Interviewer: The target is a DUF1499 domain-containing protein from Gammaproteobacteria: MTWPLLRACLIVLLSCAATKTMADERLKPCPESPNCVSSLASGDEHRIAPMSYGGDRATARLRLLAVLSQFENTEIIEDTERYLRVTVTSAVLRFIDDVTFFFDDEKALIQMRSASRSGYYDFGANRRRLEGIRQLYEQQ

The starting nanobody, numbered sequentially, is: QVQLQESGGGLVQAGGSLRLSCAASGSNFNPFLMGWYRQAPGKQREFVAISVRGNKLSAGSVKGRFTISRDNAKNTVYLQMNSLEPEDTAVYYCNVLADNQEYWGQGTQVTVSA

Predicted complex (target, then binder):
């Protein structure tokens, strides 16, 4: 009873820890500055709900790309099966925001983060961006 | 059913241009999303560009050099590739989403020599 169950628990725990660590590297924690929101954040000042998806991940990813195509000054930086990263560049001061999505198949959730590369205040831009993306995504 | 056939690949010198085409077999071609992906040897598949109705989105690495367009009368999407670099060498795949169904072409090889 002890050894087989202990090995199974360790394997499960190690797998969960490894998965969590890799997800944290892709959706880095928000800094203290208010110009970052994340669905993985614990504090209300940074927290935003993830998006849900139905159907398979490949179709969900294409639907997200279709939504992102509606935003100006947006470029794809990384695109893998589970991870999508874009940049959004301000037209006036050329500030760059990083917008990151992770497709969590176990929960059928799209975890997301939007953060400015520089500056301190974003005047709610990152939160409004993710809420706008959610609204368009849910209309499909 | 929709079938996709890519064409326009080949060998070109750095700085040159190619135009890829992806023709759909079938009537009433009205896709929600049409796009291009590429895969170089030993690398993961990489997004290149999409066209969704009147909107376009491209990878940062090809912005300003590659332009996606489409001609609904011919059921065809195009990728105009200018200022080609050796790093653009890959198999290019057409990708379409229509009626919640994803379609892929078989790919066309693009080789850019130094």
């Amino acid at each position: 009873m002890t050894w087989p169950l202990l090995r199974a628990c360790l394997i499960v725990l190690l797998s969960c820890a490894a998965t969590k660590t890799m997800a944290d590297e892709r959706l880095k924690p928000c800094p203290e500055s208010p110009n970052c929101v994340s669905s993985l954040a614990s504090g209300d000042e940074h927290r935003i709900a993830p998006m849900s998806y139905g159907g398979d991940r490949a179709t969900a990813r294409l639907r997200l790309l279709a939504v992102l195509s509606q935003f100006e000054n947006t470029e794809i930086i990384e695109d893998t099966e589970r991870y999508l990263r874009v940049t959004v560049t301000s037209a006036v001061l050329r500030f760059i925001d990083d917008v990151t999505f992770f497709f969590d198949d176990e929960k059928a959730l799209i975890q997301m983060r939007s953060a400015s590369r520089s500056g301190y205040y974003d005047f709610g831009a990152n939160r409004r961006r993710l809420e706008g993306i959610r609204q368009l995504y849910e209309q499909q | 059913q929709v079938q996709l056939q890519e064409s326009g690949g080949g060998l070109v010198q750095a700085g040159g241009s190619l135009r890829l085409s992806c023709a759909a077999s079938g009537s009433n071609f009205n896709p929600f999303l049409m796009g291009w992906y590429r895969q170089a040897p030993g690398k993961q598949r990489e997004f290149v560009a999409i066209s969704v109705r009147g909107n376009k989105l491209s990878a940062g690495s090809v912005k300003g050099r590659f332009t996606i367009s489409r001609d609904n009368a011919k059921n065809t999407v195009y990728l105009q590739m200018n200022s080609l670099e050796p790093e653009d060498t890959a198999v290019y795949y057409c990708n379409v989403l229509a009626d919640n169904q994803e379609y892929w072409g078989q790919g066309t090889q693009v080789t850019v020599s130094a």

Designer: Every structure and outcome here is a computed prediction, with no experimental confirmation.

Interviewer: Up, down or flat: binding after the nanobody swap L57F?

Designer: Sharply down, by prediction. L57 in CDR2 nestles against the target's L68, S69, T74 and I76, between a helix and a strand. With phenylalanine, no reliable binding pose emerges. The ring may be too bulky for that space.

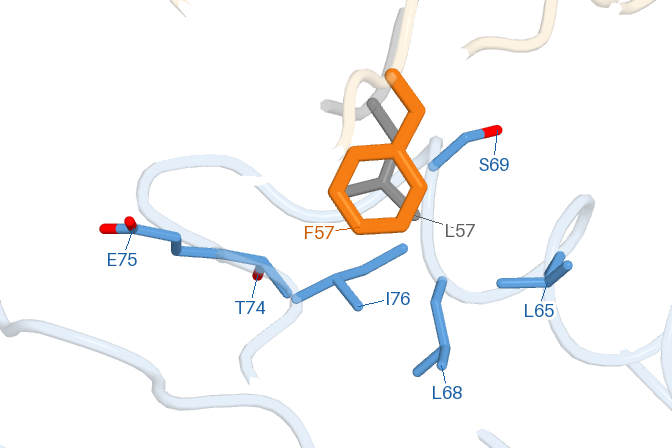
L57F near target L65, L68, S69, T74, E75 and I76, with the old side chain gray, the new one orange and target residues blue. Here and below, any dashes link polar atoms that lie close in one sampled model; the text counts only contacts that most of the models share.

Interviewer: Is N95W a swap I'd regret ordering, binding-wise?

Designer: Probably; predicted binding gets much worse. N95 in CDR3 only grazes the target's L62, and tryptophan leaves the complex without a dependable pose. A light contact need not mean there is room to spare.

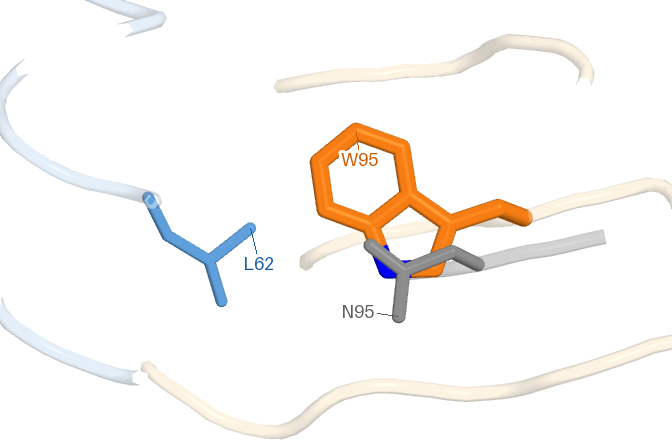
N95W beside target L62.

Interviewer: Is K56Y an upgrade?

Designer: No, a large predicted downgrade. Lysine and tyrosine at this CDR2 position both just brush the target's S69, so the contacts don't explain the drop.

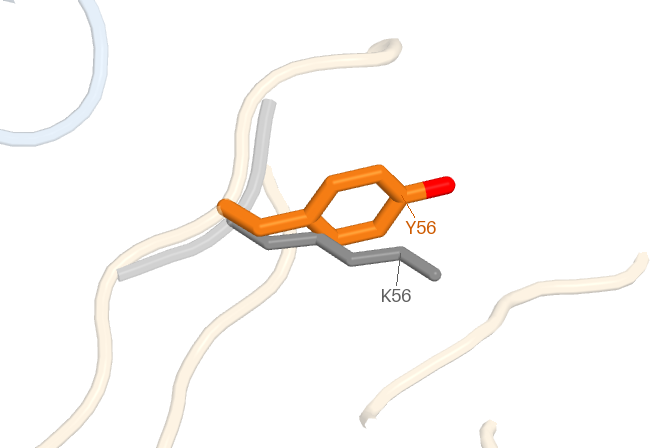
K56Y, with no target residue close enough to draw.

Interviewer: Is it correct to say that the I50T variant outperforms the incumbent, our best design so far?

Designer: No, it is predicted to underperform. I50 in CDR2 rests on L65 of the target helix, whereas threonine makes no consistent contact. The smaller, more polar side chain probably covers that leucine poorly.

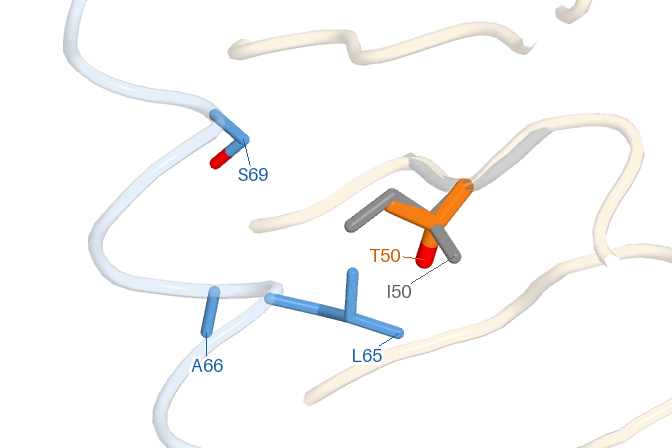
I50T near target L65, A66 and S69.

Interviewer: Does N100K send binding up, down or nowhere?

Designer: Far down in the model. N100 in CDR3 hydrogen-bonds to the target's R63. Lysine finds no lasting contact, and the binder's L33 and L97 also lose their hold on target L62. A positive charge beside arginine may push the loop away.

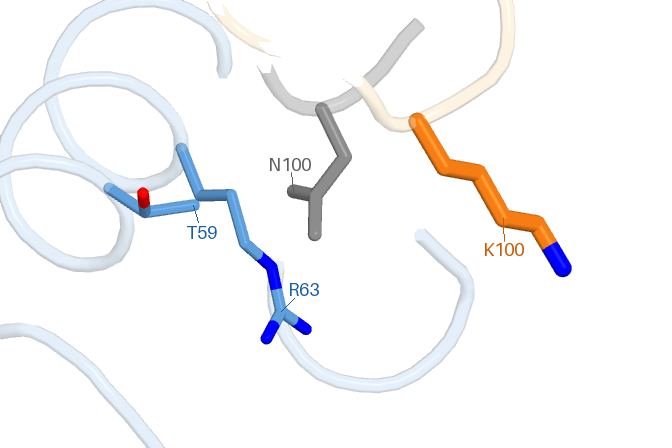
N100K near target T59 and R63.

Interviewer: Would I regret ordering L97Q?

Designer: Probably; expect much weaker binding. This CDR3 position lies against the target's L62 with either side chain, but the binder's N100 loses its hydrogen bond to target R63. A polar amide may be a poor partner for leucine and unsettle the nearby loop.

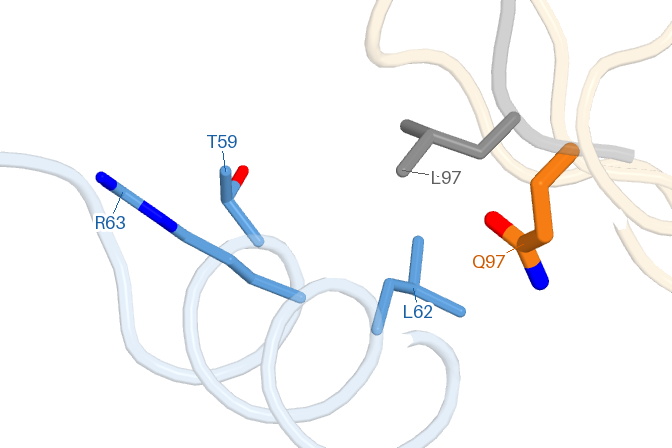
L97Q near target T59, L62 and R63.

Interviewer: Does N100H count as an upgrade?

Designer: No, the prediction is a steep downgrade. Histidine hydrogen-bonds to the target's R63 just as asparagine does, so the contacts leave the loss unexplained. The ring's size could matter; keeping the bond is evidently not enough.

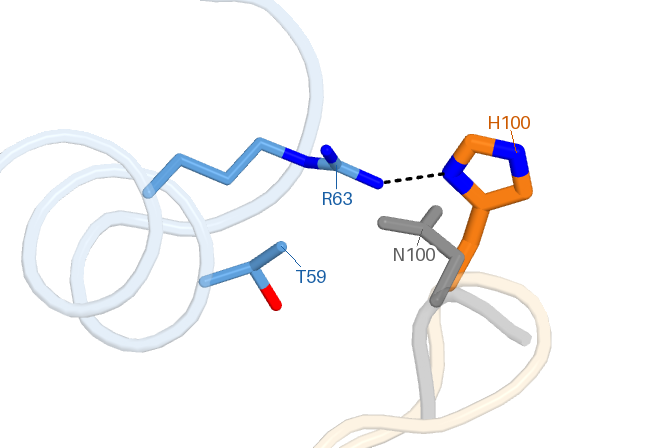
N100H alongside target T59 and R63.

Interviewer: Is it fair to say I50N beats the incumbent?

Designer: No, its modelled binding is weaker. Asparagine trades packing on the target's L65 for a hydrogen bond to its S69, and the binder's L33 slips off target L62. Together with threonine, this suggests that position 50 needs hydrophobic contact more than a polar bond.

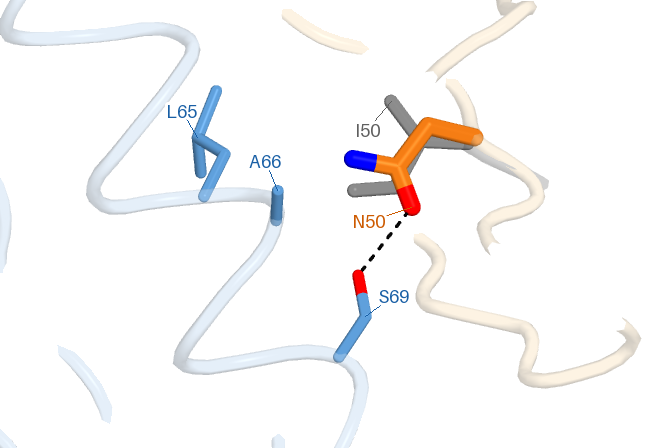
I50N with target L65, A66 and S69.

Interviewer: Binding after N95Y: up, down or flat?

Designer: Down a long way, as computed. In place of asparagine's faint contact with the target's L62, tyrosine gives no trustworthy pose. Tryptophan does the same, so I infer that large aromatics crowd this spot.

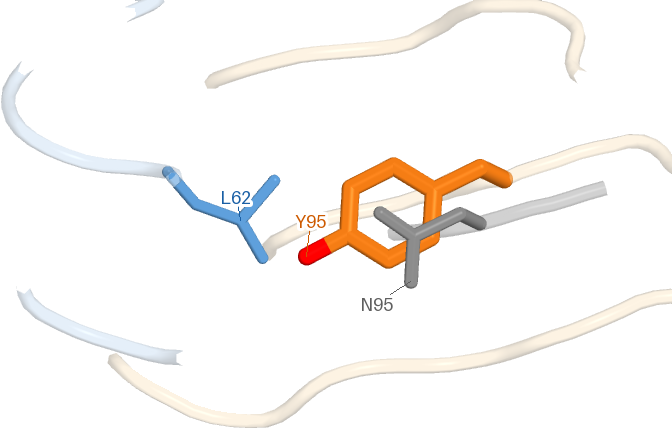
N95Y next to target L62.

Interviewer: Is N100L an order I'd regret?

Designer: Probably; predicted binding falls heavily. Leucine's side chain cannot make asparagine's hydrogen bond to the target's R63, and the model settles on no convincing pose. With lysine and histidine also faring badly, the site seems to prefer a compact polar group. The starting design is still the incumbent.

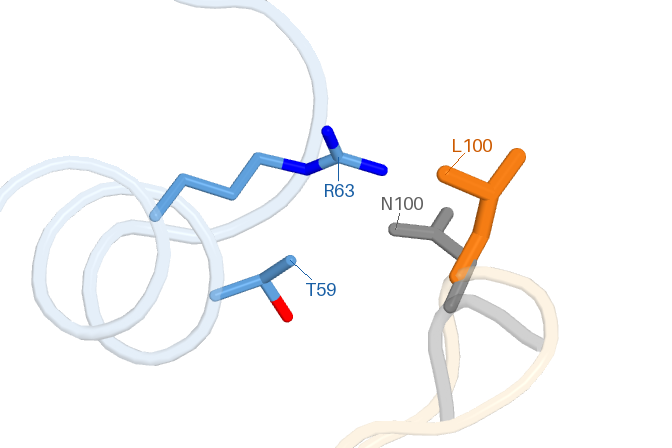
N100L close to target T59 and R63.

Interviewer: Is S58Y an upgrade?

Designer: Yes, a predicted upgrade, and it becomes the incumbent. S58 in CDR2 only skims E75 and I76 on the target strand, while Y58 forms a backbone-to-backbone hydrogen bond with I76. Since that bond uses no side-chain atoms, tyrosine presumably helps indirectly, by positioning the main chain.

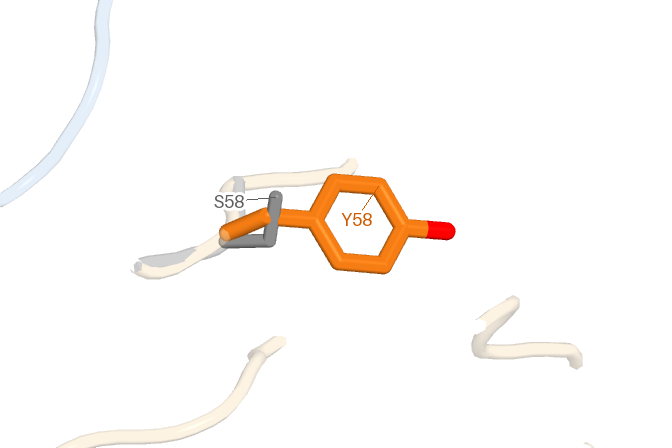
S58Y, with no target residue near enough to show.

Interviewer: Would it be correct to say that a variant combining N55K, L57N and L97I outperforms the incumbent?

Designer: No, it is predicted to underperform badly. In the incumbent, N55 sits on the target's S69, L57 on its L68, S69, T74 and I76, and L97 on its L62. The variant has no credible pose. Putting a polar group in place of L57 is a plausible cause, but no swap can be singled out.

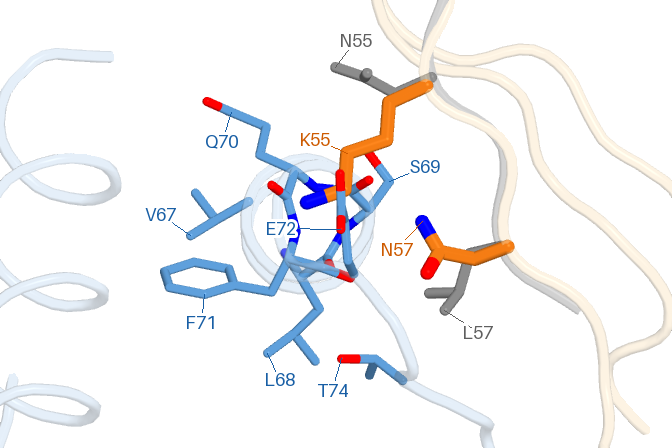
L57N and N55K laid onto the earlier design's pose, near target V67, L68, S69, Q70, F71, E72 and T74.

Interviewer: Up, down or flat for F29T?

Designer: Up, by prediction, so it joins Y58 in the incumbent. Neither phenylalanine nor threonine at this CDR1 position keeps a contact with the target, and the interface offers no explanation. An effect on the loop's shape is only a guess.

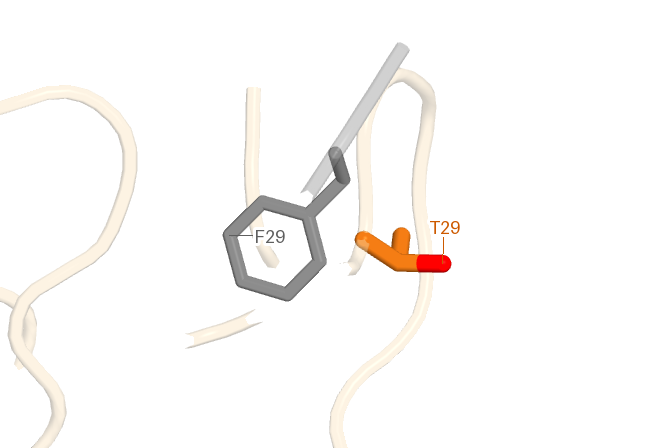
F29T, with no target residue within drawing range.

Interviewer: Would I regret ordering Y58V?

Designer: Probably; computed binding gets worse. Tyrosine's backbone hydrogen bond to the target's I76 gives way to a glancing contact, and the binder's L57 loses touch with target L68. Serine lacks that bond too, which suggests that the side chain influences how this stretch meets the strand. Y58 stays.

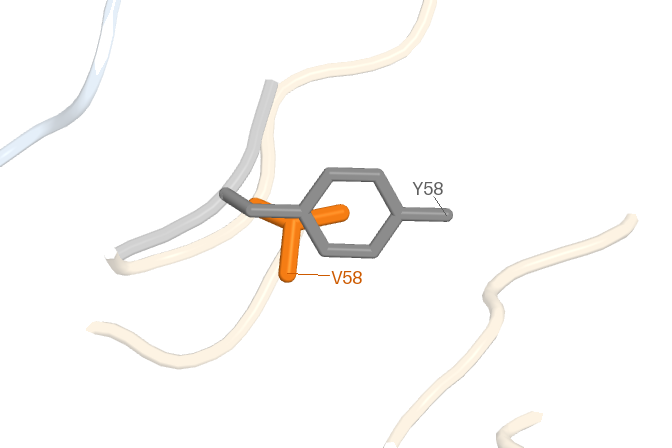
Y58V, with no target residue close enough to appear.

Interviewer: Are N30P, R53N and N100D together an upgrade?

Designer: Yes, a modelled upgrade, and all three carry forward. Positions 30 in CDR1 and 53 in CDR2 have no stable target contact before or after. N100, by now only lightly touching the target's T59 and R63, becomes an aspartate that forms a salt bridge with R63. The binder's L97 gains packing on that arginine too. A compact acid there makes chemical sense and fits the results for lysine, histidine and leucine, but the gain belongs to the three swaps together.

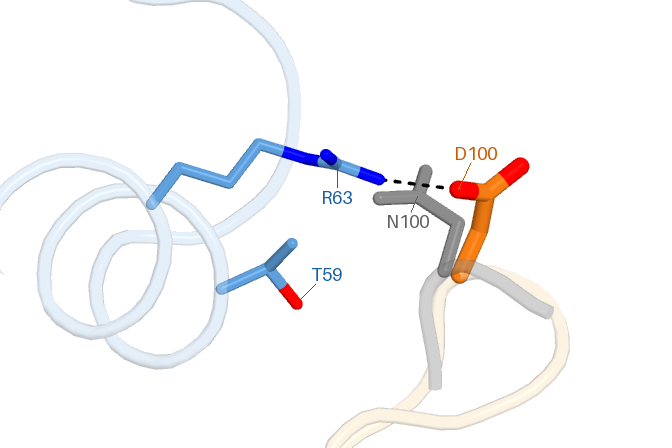
N100D facing target T59 and R63.

Interviewer: Is it correct to say that L57P outperforms the incumbent?

Designer: No, it underperforms in the prediction. Proline keeps contact with the target's S69 and I76 but gives up L68 and T74. The binder's Y58 and G60 lose their backbone hydrogen bonds to target I76, and its F47 comes off target L65. New packing of binder E102 on target A58 does not compensate. Proline probably fills too little space and distorts the neighboring backbone; given phenylalanine's result, leucine looks well sized for this site.

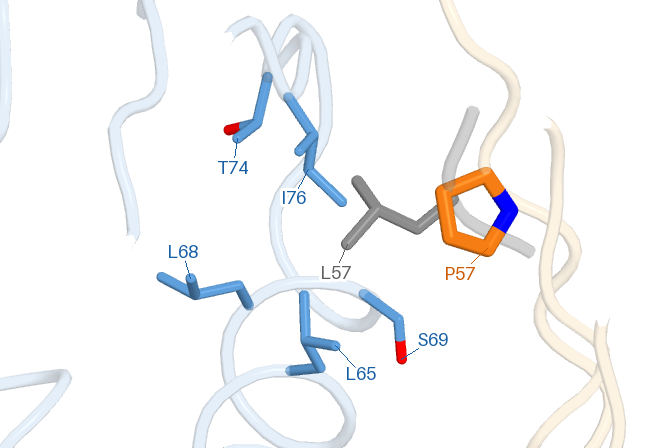
L57P among target L65, L68, S69, T74 and I76.

Interviewer: Which design comes out best overall?

Designer: The one carrying F29T, N30P, R53N, S58Y and N100D. Its predicted binding is far better than the starting design's, and its interface is modelled with confidence. The sequence is: QVQLQESGGGLVQAGGSLRLSCAASGSNTPPFLMGWYRQAPGKQREFVAISVNGNKLYAGSVKGRFTISRDNAKNTVYLQMNSLEPEDTAVYYCNVLADDQEYWGQGTQVTVSA

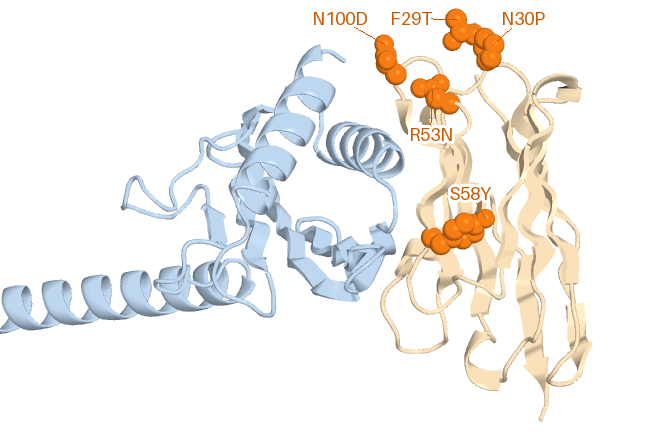
The whole final complex, with the target pale blue, the binder pale orange and side chains that differ from the start as orange spheres.

Interviewer: What does this target want from a binder?

Designer: The predictions favor hydrophobic cover along its helix. Binder L33 and L97 lie on target L62, F47 and I50 on L65, and F32 and V52 on A66, while L57 fits between helix and strand. Of these, positions 50, 57 and 97 do best with their original aliphatic side chains; the others are unvaried.

Along the target strand, they favor backbone hydrogen bonds from binder Y58 and G60 to I76, with tyrosine preferred over serine or valine at 58. Around the edges, the modelled charges mostly pair up: binder D100 with target R63, E102 with R61, and K63 with E75. Binder Y37 also hydrogen-bonds to target R61 and D79, although binder R45 leaves a like charge near R61.

The predictions argue against large aromatics at binder position 95, phenylalanine or proline at 57, polar replacements at 50 or 97, and lysine, histidine or leucine at 100. They also favor lysine over tyrosine at 56 and threonine over phenylalanine at 29, so even positions with little or no target contact deserve care.